# Designing a minibinder against a Caenorhabditis bovis BTB domain protein

A methionine on a helix near the start of the target chain lay between the two helices of the starting binder, touched by side chains from both. The target was a potassium channel tetramerisation-type BTB domain-containing protein from Caenorhabditis bovis, and the binder was a 92-residue miniprotein. All structures and effects on binding described here were computed, not measured.

Target sequence: MMKPAISIESGTPVFHRMQLKSAQKEDATPHHGRDLINLNVGGTRFTTFYNTLLNARSSYFENFICGDGNTGVIYLFEQRVIKDETGAVFINRDGLLFSYVLQFMRDRQKCVLPADRNILEMLMRESEFFGIESFKNIIIERLRSIEKEI

Starting binder sequence: GPEDLSPEEREQERREFEEFAAQLEVVMADLRRRIEATEAEIAAAEAEPGSEETRRELRSLRRRLRNYRLALRYNEDLYELTQEELRELARA

The two are predicted to dock like this:
């Protein structure tokens, strides 16, 4: 028999009653790795798995998402995010550039980078903001490759 | 309140609270293990020669440790509240 994954049922009346009684200042809302999270990046909407964000090793997302979606529970620290009117987590960055960031988080080395040097420089800034070293590294390598082809 | 519930409703609530408490016990045990593992990783990284890579790793590990400790405290609070409810149901 396969060992069950660690879980907490956060949608139950018991959970909600205990959460309301809690005196803790930082609510740590439980999620599973395949739960969906909605993001609003500069007005552009994205939906992905919690695990996609957690596995990216992004220092930005790690400020408000913590855990292990494969064998455990993921916690969202609700007080550390701003939500728009639909409940999506708001990120004050360029949504068009974020499509490349999210592609990298999903596809890693299979992601497709643009050829335009100016867009690559802007993506460098996004890699630094989200704190994704592996993404920064492939952008640096691409920029070096462009310089060698002068 | 518990005094407002039928005997059948009390038994159902007891079962739900017991199930929730059991879930919290498993989660808290896992968080304690992850805290210990993270503490060991920090100690190992602190023993290495200083570098920009090591400093970045330490910042990430320390953030992770802080967040695991906060999550543990949150679940411990829920656990204590759940145990209080079970004690109230047992007195009725």
């Amino acid at each position: 028999m396969m060992k069950p994954a660690i879980s907490i049922e956060s949608g139950t009346p018991v959970f909600h009653r205990m959460q309301l009684k809690s005196a803790q200042k930082e609510d740590a809302t439980p999620h599973h790795g395949r739960d969906l999270i909605n993001l609003n990046v500069g007005g552009t909407r994205f939906t992905t798995f919690y695990n996609t964000l957690l596995n990216a090793r992004s220092s930005y997302f790690e400020n408000f998402i913590c855990g292990d979606g494969n064998t455990g529970v993921i916690y969202l620290f609700e007080q550390r995010v701003i939500k728009d009117e639909t409940g999506a987590v708001f990120i004050n960055r360029d949504g068009l550039l974020f499509s490349y960031v999210l592609q990298f988080m999903r596809d890693r080395q299979k992601c497709v980078l643009p050829a335009d040097r100016n867009i690559l420089e802007m993506l460098m800034r996004e890699s630094e903001f989200f704190g994704i070293e592996s993404f920064k590294n492939i952008i640096i390598e691409r920029l070096r490759s462009i310089e060698k082809e002068i | 309140g518990p005094e407002d519930l039928s005997p059948e409703e009390r038994e159902q609530e007891r079962r739900e609270f017991e199930e929730f408490a059991a879930q919290l016990e498993v989660v808290m045990a896992d968080l304690r293990r992850r805290i210990e593992a993270t503490e060991a990783e920090i100690a190992a990284a602190e023993a290495e020669p200083g570098s920009e890579e090591t400093r970045r790793e330490l910042r990430s590990l320390r953030r992770r440790l802080r967040n695991y400790r906060l999550a543990l405290r949150y679940n411990e609070d829920l656990y204590e509240l759940t145990q209080e409810e079970l004690r109230e149901l047992a007195r009725a």

Each candidate was made by replacing binder residues in the working design, meaning the best design up to that point.

## Around target Met18 and Ile8

The first candidate combined A71V+L81I on the binder's second helix, where Ala71 had rested against target Tyr75 and Leu81 against target Lys21 and Ser22. Predicted affinity increased, and this became the working design. Val71 also reached target Phe77, while Ile81 added target Met18, as did the neighbouring binder Thr82. Fuller coverage of these nonpolar side chains probably helped, although neither replacement was tested alone.

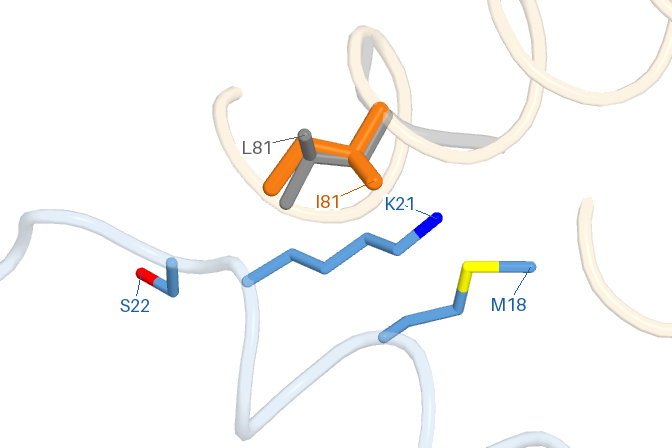
L81I, with the old side chain in gray, the new one in orange, and target Met18, Lys21 and Ser22 in blue. These views use one predicted model apiece and draw its polar contacts as dashes; the description keeps to bonds found in a majority of the models.

L78M changed a leucine that lay against target Met18. The replacement was predicted to be tolerated, with no clear gain, and the working design kept its leucine. Methionine held on to target Met18 and extended to Phe15, but binder Thr82 left Met18 and binder Glu85 lost a salt bridge to target Arg17. The gains and losses may have cancelled.

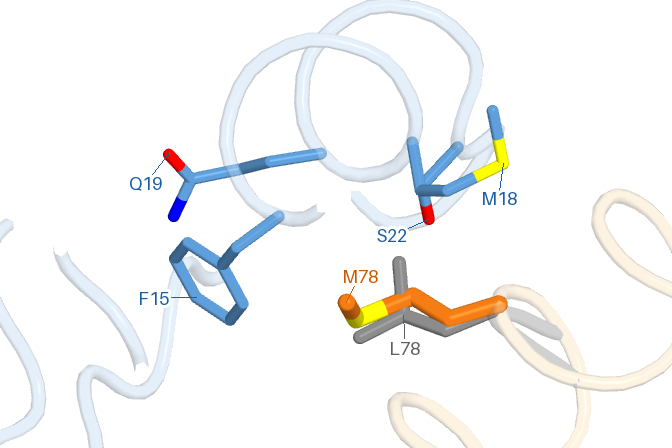
L78M beside target Phe15, Met18, Gln19 and Ser22.

On the first helix, Q23F replaced a glutamine that only grazed target Ser7 and Ile8. Predicted affinity fell. The ring settled against target Ile6 and Ile8, but binder Leu24 and Val27 both lost Ile8, suggesting that it displaced existing packing.

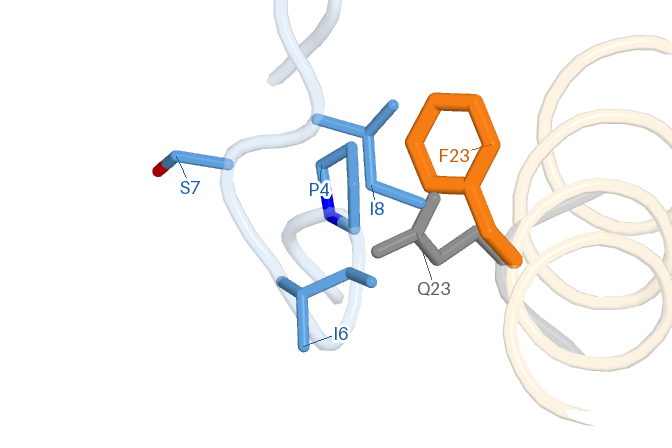
Q23F near target Pro4, Ile6, Ser7 and Ile8.

## Target Tyr75, Phe77 and the flanking loops

R34Y+Y68N+R73S involved both helices. Binder Arg34 had formed a salt bridge with target Asp68 and a hydrogen bond to Thr71, binder Tyr68 had covered target Cys66 and Gly67, and binder Arg73 had touched target Gln24. The combination was predicted to be severely damaging. The complex could not be modelled reliably, so no new contacts were available to apportion the loss.

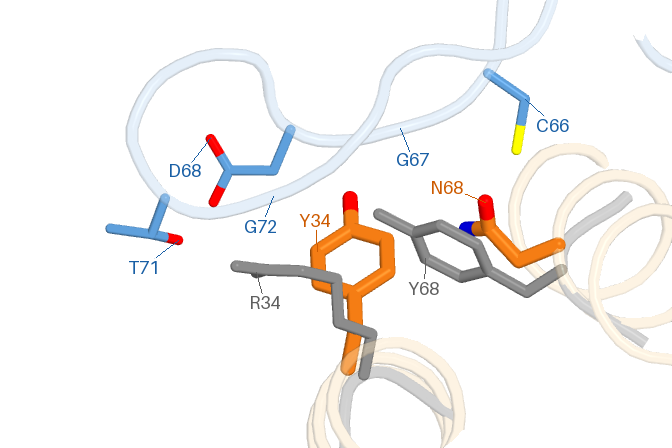
R34Y+Y68N superimposed on the earlier design's pose, with target Cys66, Gly67, Asp68, Thr71 and Gly72.

L70I altered a leucine that skimmed target Glu26, Phe77 and Arg80. It was predicted to boost binding and was carried forward. Isoleucine sat more firmly against target Phe77, probably because branching nearer the backbone put its nonpolar bulk closer to the ring.

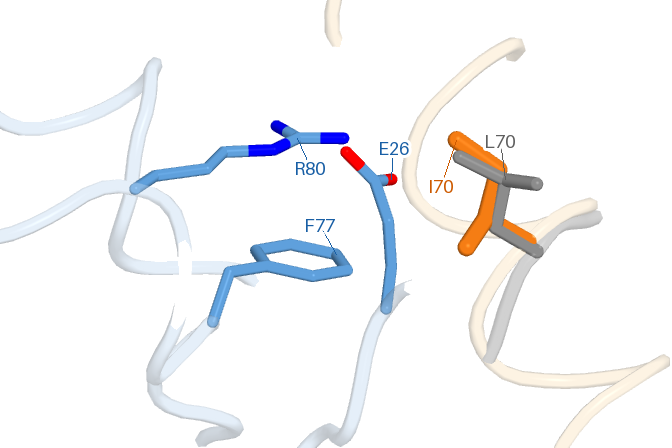
L70I facing target Glu26, Phe77 and Arg80.

In I70L+L78I, the isoleucine on target Phe77 went back to leucine, and the leucine on target Met18 became isoleucine. Predicted affinity decreased sharply. Leu70 again made only glancing contact, while Ile78 touched target Met18 and Gln19. Undoing the previous gain probably explained part of the drop, and its size suggested that isoleucine also fitted position 78 poorly.

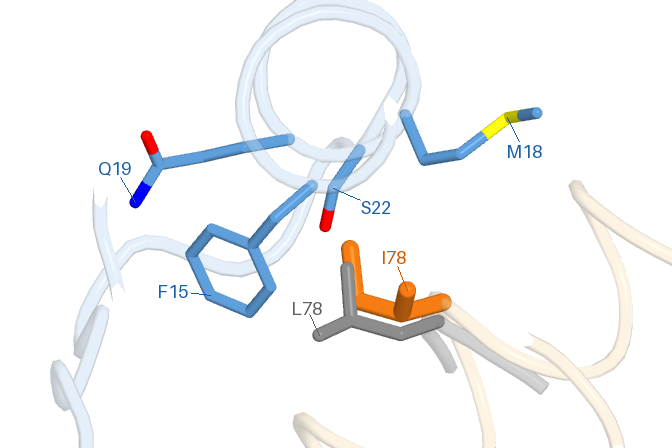
L78I among target Phe15, Met18, Gln19 and Ser22.

F20A+Y68F+Y74K changed three aromatic residues. Phe20 had contacted target Ile8, Val14, Phe15 and Met18, and Tyr68 had lain over target Cys66 and Gly67. Tyr74 had hydrogen-bonded to target Gln19 and touched Gln24 and Ala28. Predicted affinity rose, and all three replacements entered the working design.

Ala20 retained only target Met18, whereas Phe68 added target Tyr75. Lys74 hydrogen-bonded to target Gln19, Ser22 and the backbone of Gln24. On the first helix, binder Val27 gained target Ile6, binder Leu31 met target Tyr75, and binder Arg34 bonded to the backbone of target Val73. Better enclosure of Tyr75 and a flexible donor among polar groups may have outweighed the lost contacts, but no single replacement could be credited.

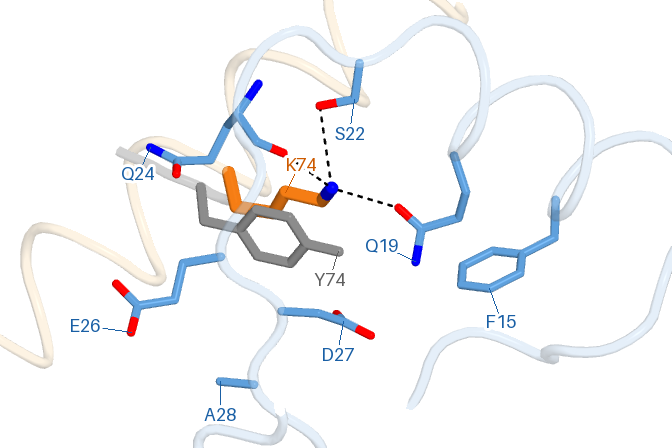
Y74K with surrounding target residues, including Gln19, Ser22, Gln24 and Ala28.

## From target Glu62 to the loop at Thr71

The next candidate was D30L+R63N+D77A. Asp30 had touched target Ile6, Arg63 had paired with target Glu62 and hydrogen-bonded to Asn63, and Asp77 had bonded to target Ser22 and the Ala23 backbone. The set was expected to reduce affinity. Leu30 moved to target Thr71, the new asparagine kept only the bond to target Asn63, and Ala77 made no lasting contact. The loss of polar pairings was a plausible cause, despite new salt bridges elsewhere.

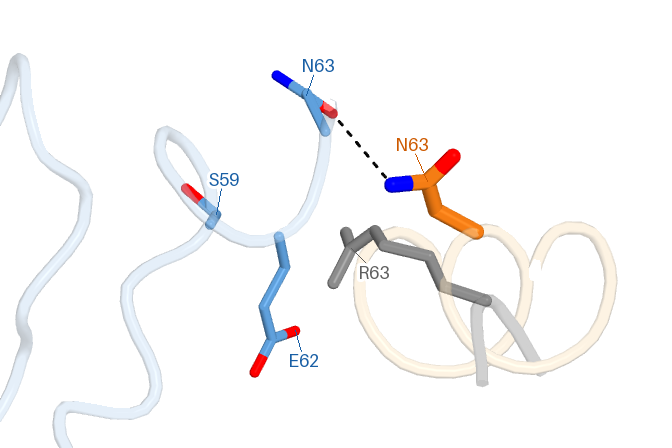
R63N opposite target Ser59, Glu62 and Asn63.

N67L exchanged an asparagine that nestled against target Cys66 and Phe77 and hydrogen-bonded to Arg80. Predicted affinity fell steeply, and no dependable binding arrangement emerged. Leucine is similar in size but its side chain cannot hydrogen-bond, so the polar amide probably mattered here.

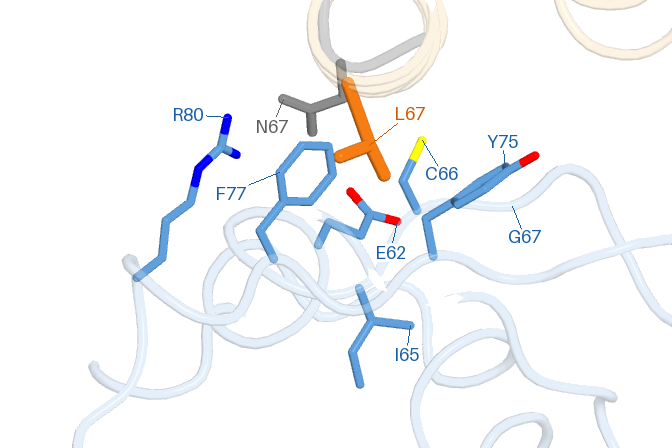
N67L overlaid on the earlier design's pose, near target Glu62, Cys66, Phe77 and Arg80.

R64F+L78I replaced an arginine that bonded to the backbone of target Gly67 and touched Asp68, together with the leucine on target Met18. The pair was predicted to diminish binding greatly. Phe64 lay against target Leu54, Glu62 and Cys66, but Ile78 had no stable partner. Binder Ala20 also lost target Met18, and binder Lys74 lost its bonds to target Gln19 and Ser22. This loosening again cast suspicion on Ile78, without isolating it.

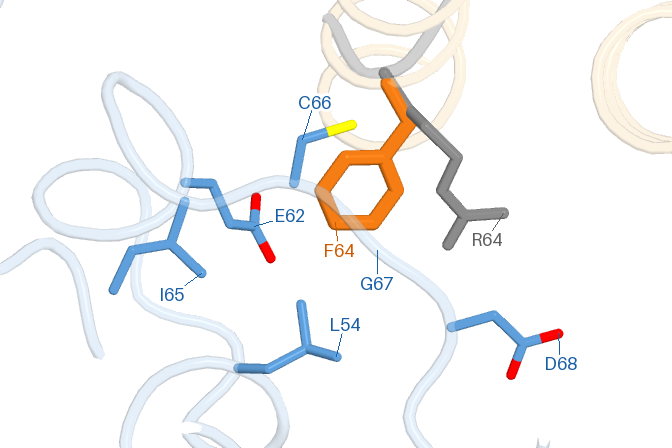
R64F with nearby target residues, including Leu54, Glu62, Cys66, Gly67 and Asp68.

D30R reversed the charge of the aspartate beside target Ile6. Predicted affinity decreased. The arginine turned to target Thr71, and binder Val27, Leu31 and Arg34 lost their respective contacts with target Ile6, Tyr75 and Val73. Salt bridges gained on the second helix apparently did not make up for this.

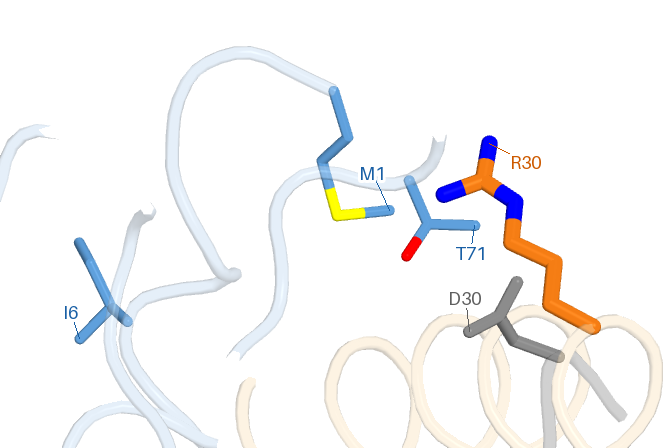
D30R alongside target Met1, Ile6 and Thr71.

D30V+F68Y changed the same aspartate at target Ile6 and the phenylalanine covering target Cys66, Gly67 and Tyr75. This candidate was predicted to be damaging. Val30 contacted target Thr71 and Val73, while binder Tyr68 and Leu31 both failed to reach target Tyr75. Leucine, arginine and valine at position 30 had now each accompanied a move toward Thr71 and the loss of the Leu31 contact, so aspartate may have helped to seat the first helix.

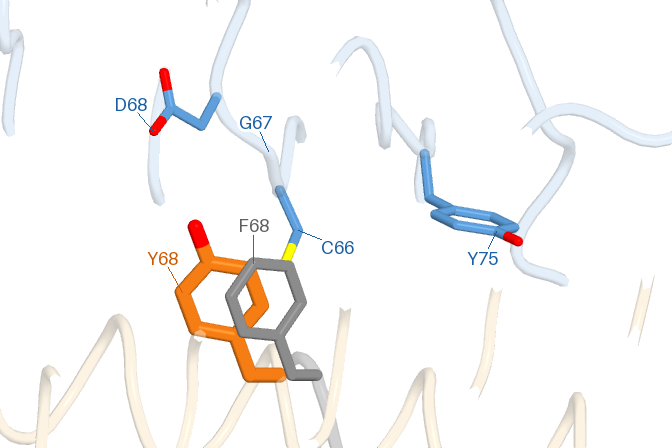
F68Y next to target Cys66, Gly67, Asp68 and Tyr75.

## The target's Met18 helix and the middle of the site

Q23R+V71M+R73H replaced a glutamine bonded to the backbone of target Glu9, a valine against target Tyr75 and Phe77, and an arginine that brushed target Gln24. A large fall in predicted affinity followed, and the binder could not be placed with confidence. Methionine may have crowded the aromatic pair, but this could not be separated from the other replacements.

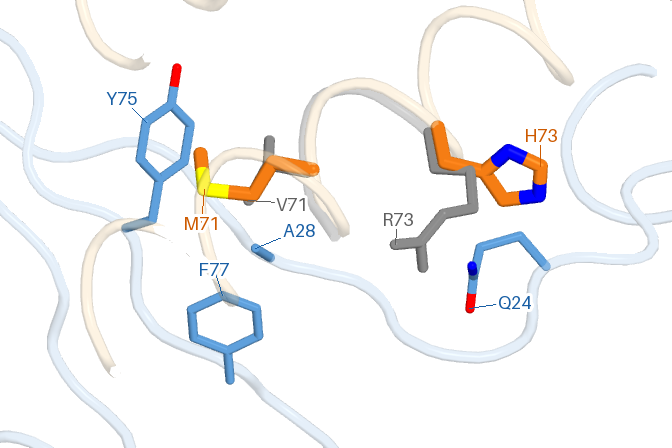
V71M+R73H laid onto the earlier design's pose, with target Gln24, Ala28, Tyr75 and Phe77.

E16K put a positive charge where glutamate had rested on target Val14. It was expected to reduce affinity substantially. The binder shifted, and Lys16 found no steady partner. Binder Glu13 lost its salt bridge to target Arg17, and binder Phe17 came away from target Arg17 and Met18, although binder Lys74 gained a salt bridge to target Asp27. One possible cause was an unfavorable change of charge near Arg17.

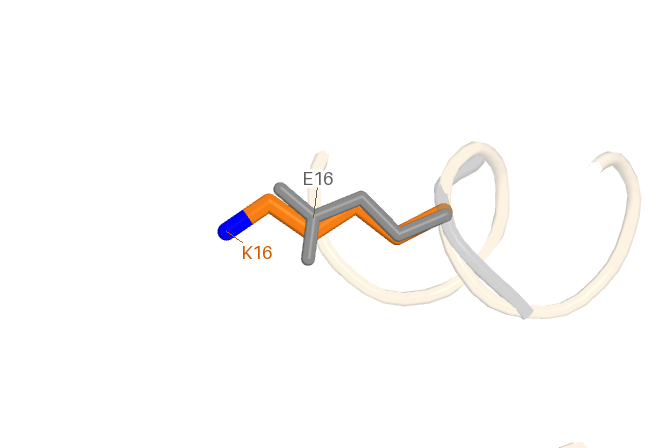
E16K with the old binder superimposed on the new pose and no target residue close enough to be drawn.

L78S swapped the leucine on target Met18 for a small polar residue. Predicted affinity fell. Serine hydrogen-bonded to the backbone of target Met18 and Lys21, but binder Ala20 lost Met18 and binder Lys74 lost its bonds to target Gln19 and Ser22. Taken with the methionine and isoleucine candidates, this suggested that position 78 needed nonpolar bulk without a branch next to the backbone.

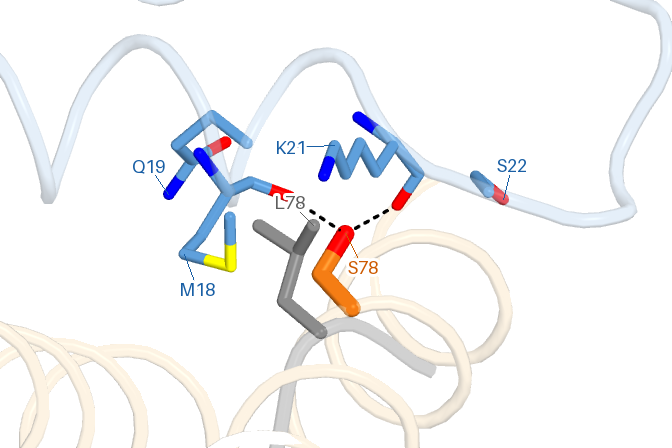
L78S beside target Met18, Gln19, Lys21 and Ser22.

## Charged residues along the interface

D30K+R63F replaced the aspartate on target Ile6 and the arginine that engaged target Glu62 and Asn63. Predicted affinity decreased greatly, with no trustworthy model of the complex. Phenylalanine could not have kept the salt bridge, but every other candidate altered at position 30 had also lost ground, so either replacement could have been responsible.

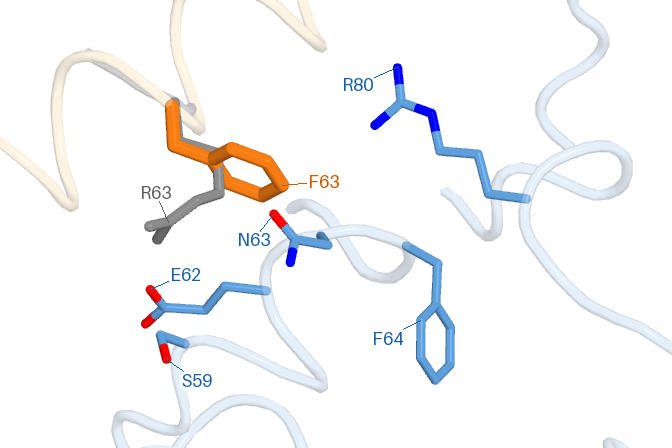
R63F placed on the earlier design's pose, near target Ser59, Glu62, Asn63, Phe64 and Arg80.

R73D reversed the charge of an arginine in marginal contact with target Gln24. The replacement was predicted to be advantageous and joined the working design. Asp73 formed a salt bridge with target Lys25. Binder Lys74 moved from target Gln24 to Lys25 and bonded to the backbones of target Ser22 and Lys25. An acid probably drew in a lysine that arginine would have repelled.

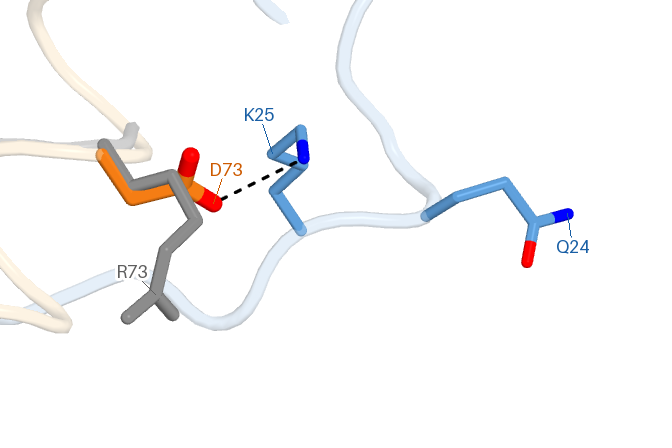
R73D with target Gln24 and Lys25.

In E13P+E16G+R64I, the outgoing Glu13 had paired with target Arg17, Glu16 had touched target Val14, and Arg64 had leaned on target Asp68. The combination was predicted to diminish binding severely, and the binder's position became uncertain. Proline and glycine both tend to destabilize helices, which may have compounded the removal of the salt bridge.

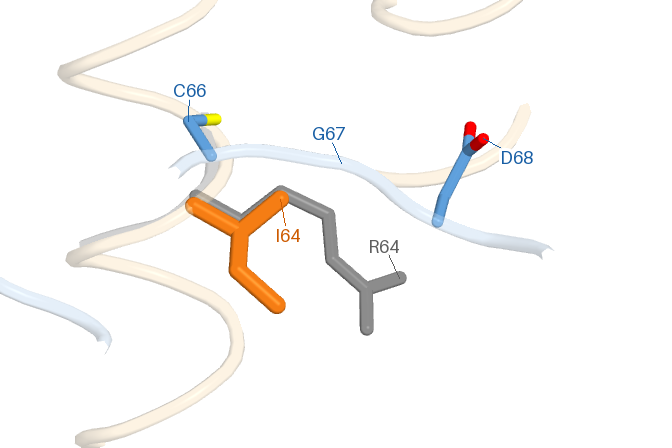
R64I overlaid on the earlier design's pose, beside target Cys66, Gly67 and Asp68.

## The interface as a whole

The best design carried F20A+Y68F+L70I+A71V+R73D+Y74K+L81I, and its predicted affinity was far above that of the starting binder.

Final binder sequence: GPEDLSPEEREQERREFEEAAAQLEVVMADLRRRIEATEAEIAAAEAEPGSEETRRELRSLRRRLRNFRIVLDKNEDLYEITQEELRELARA

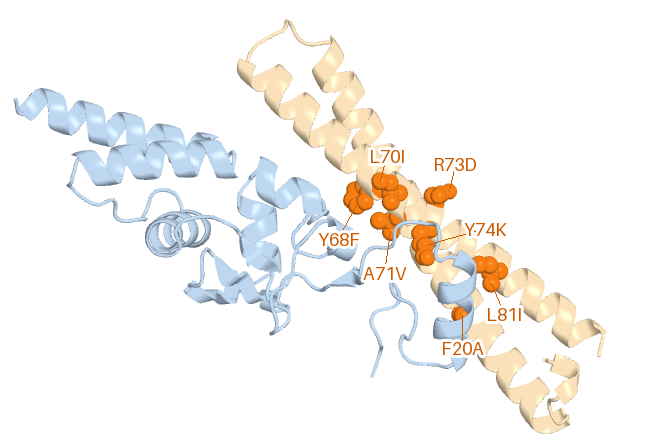
The final complex, with the target in pale blue, the binder in pale orange, and side chains that differ from the start as orange spheres.

The predictions favored a binder that covered two nonpolar patches. Target Met18 was surrounded by binder Phe17, Ala20, Leu78 and Ile81, with methionine also tolerated at position 78. Target Tyr75 and Phe77 were covered by binder Leu31, Phe68, Ile70 and Val71. Among the replacements retained at these patches, only L70I was tested alone.

Around the patches, the predictions favored matched polar side chains. Single replacements supported an amide at binder position 67 facing target Arg80, an aspartate at 73 facing target Lys25, and the original acids at 16 and 30. Support was less direct for binder Glu13 opposite target Arg17, binder Arg34 opposite target Asp68, binder Arg63 opposite target Glu62, and binder Lys74 and Asp77 at target Ser22.

The predictions disfavored lysine at binder position 16, phenylalanine at 23, arginine at 30, leucine at 67, and serine or probably isoleucine at 78. More broadly, they favored closer-fitting nonpolar shapes and complementary charges, and tended to penalize a side chain that made new contacts at its neighbours' expense.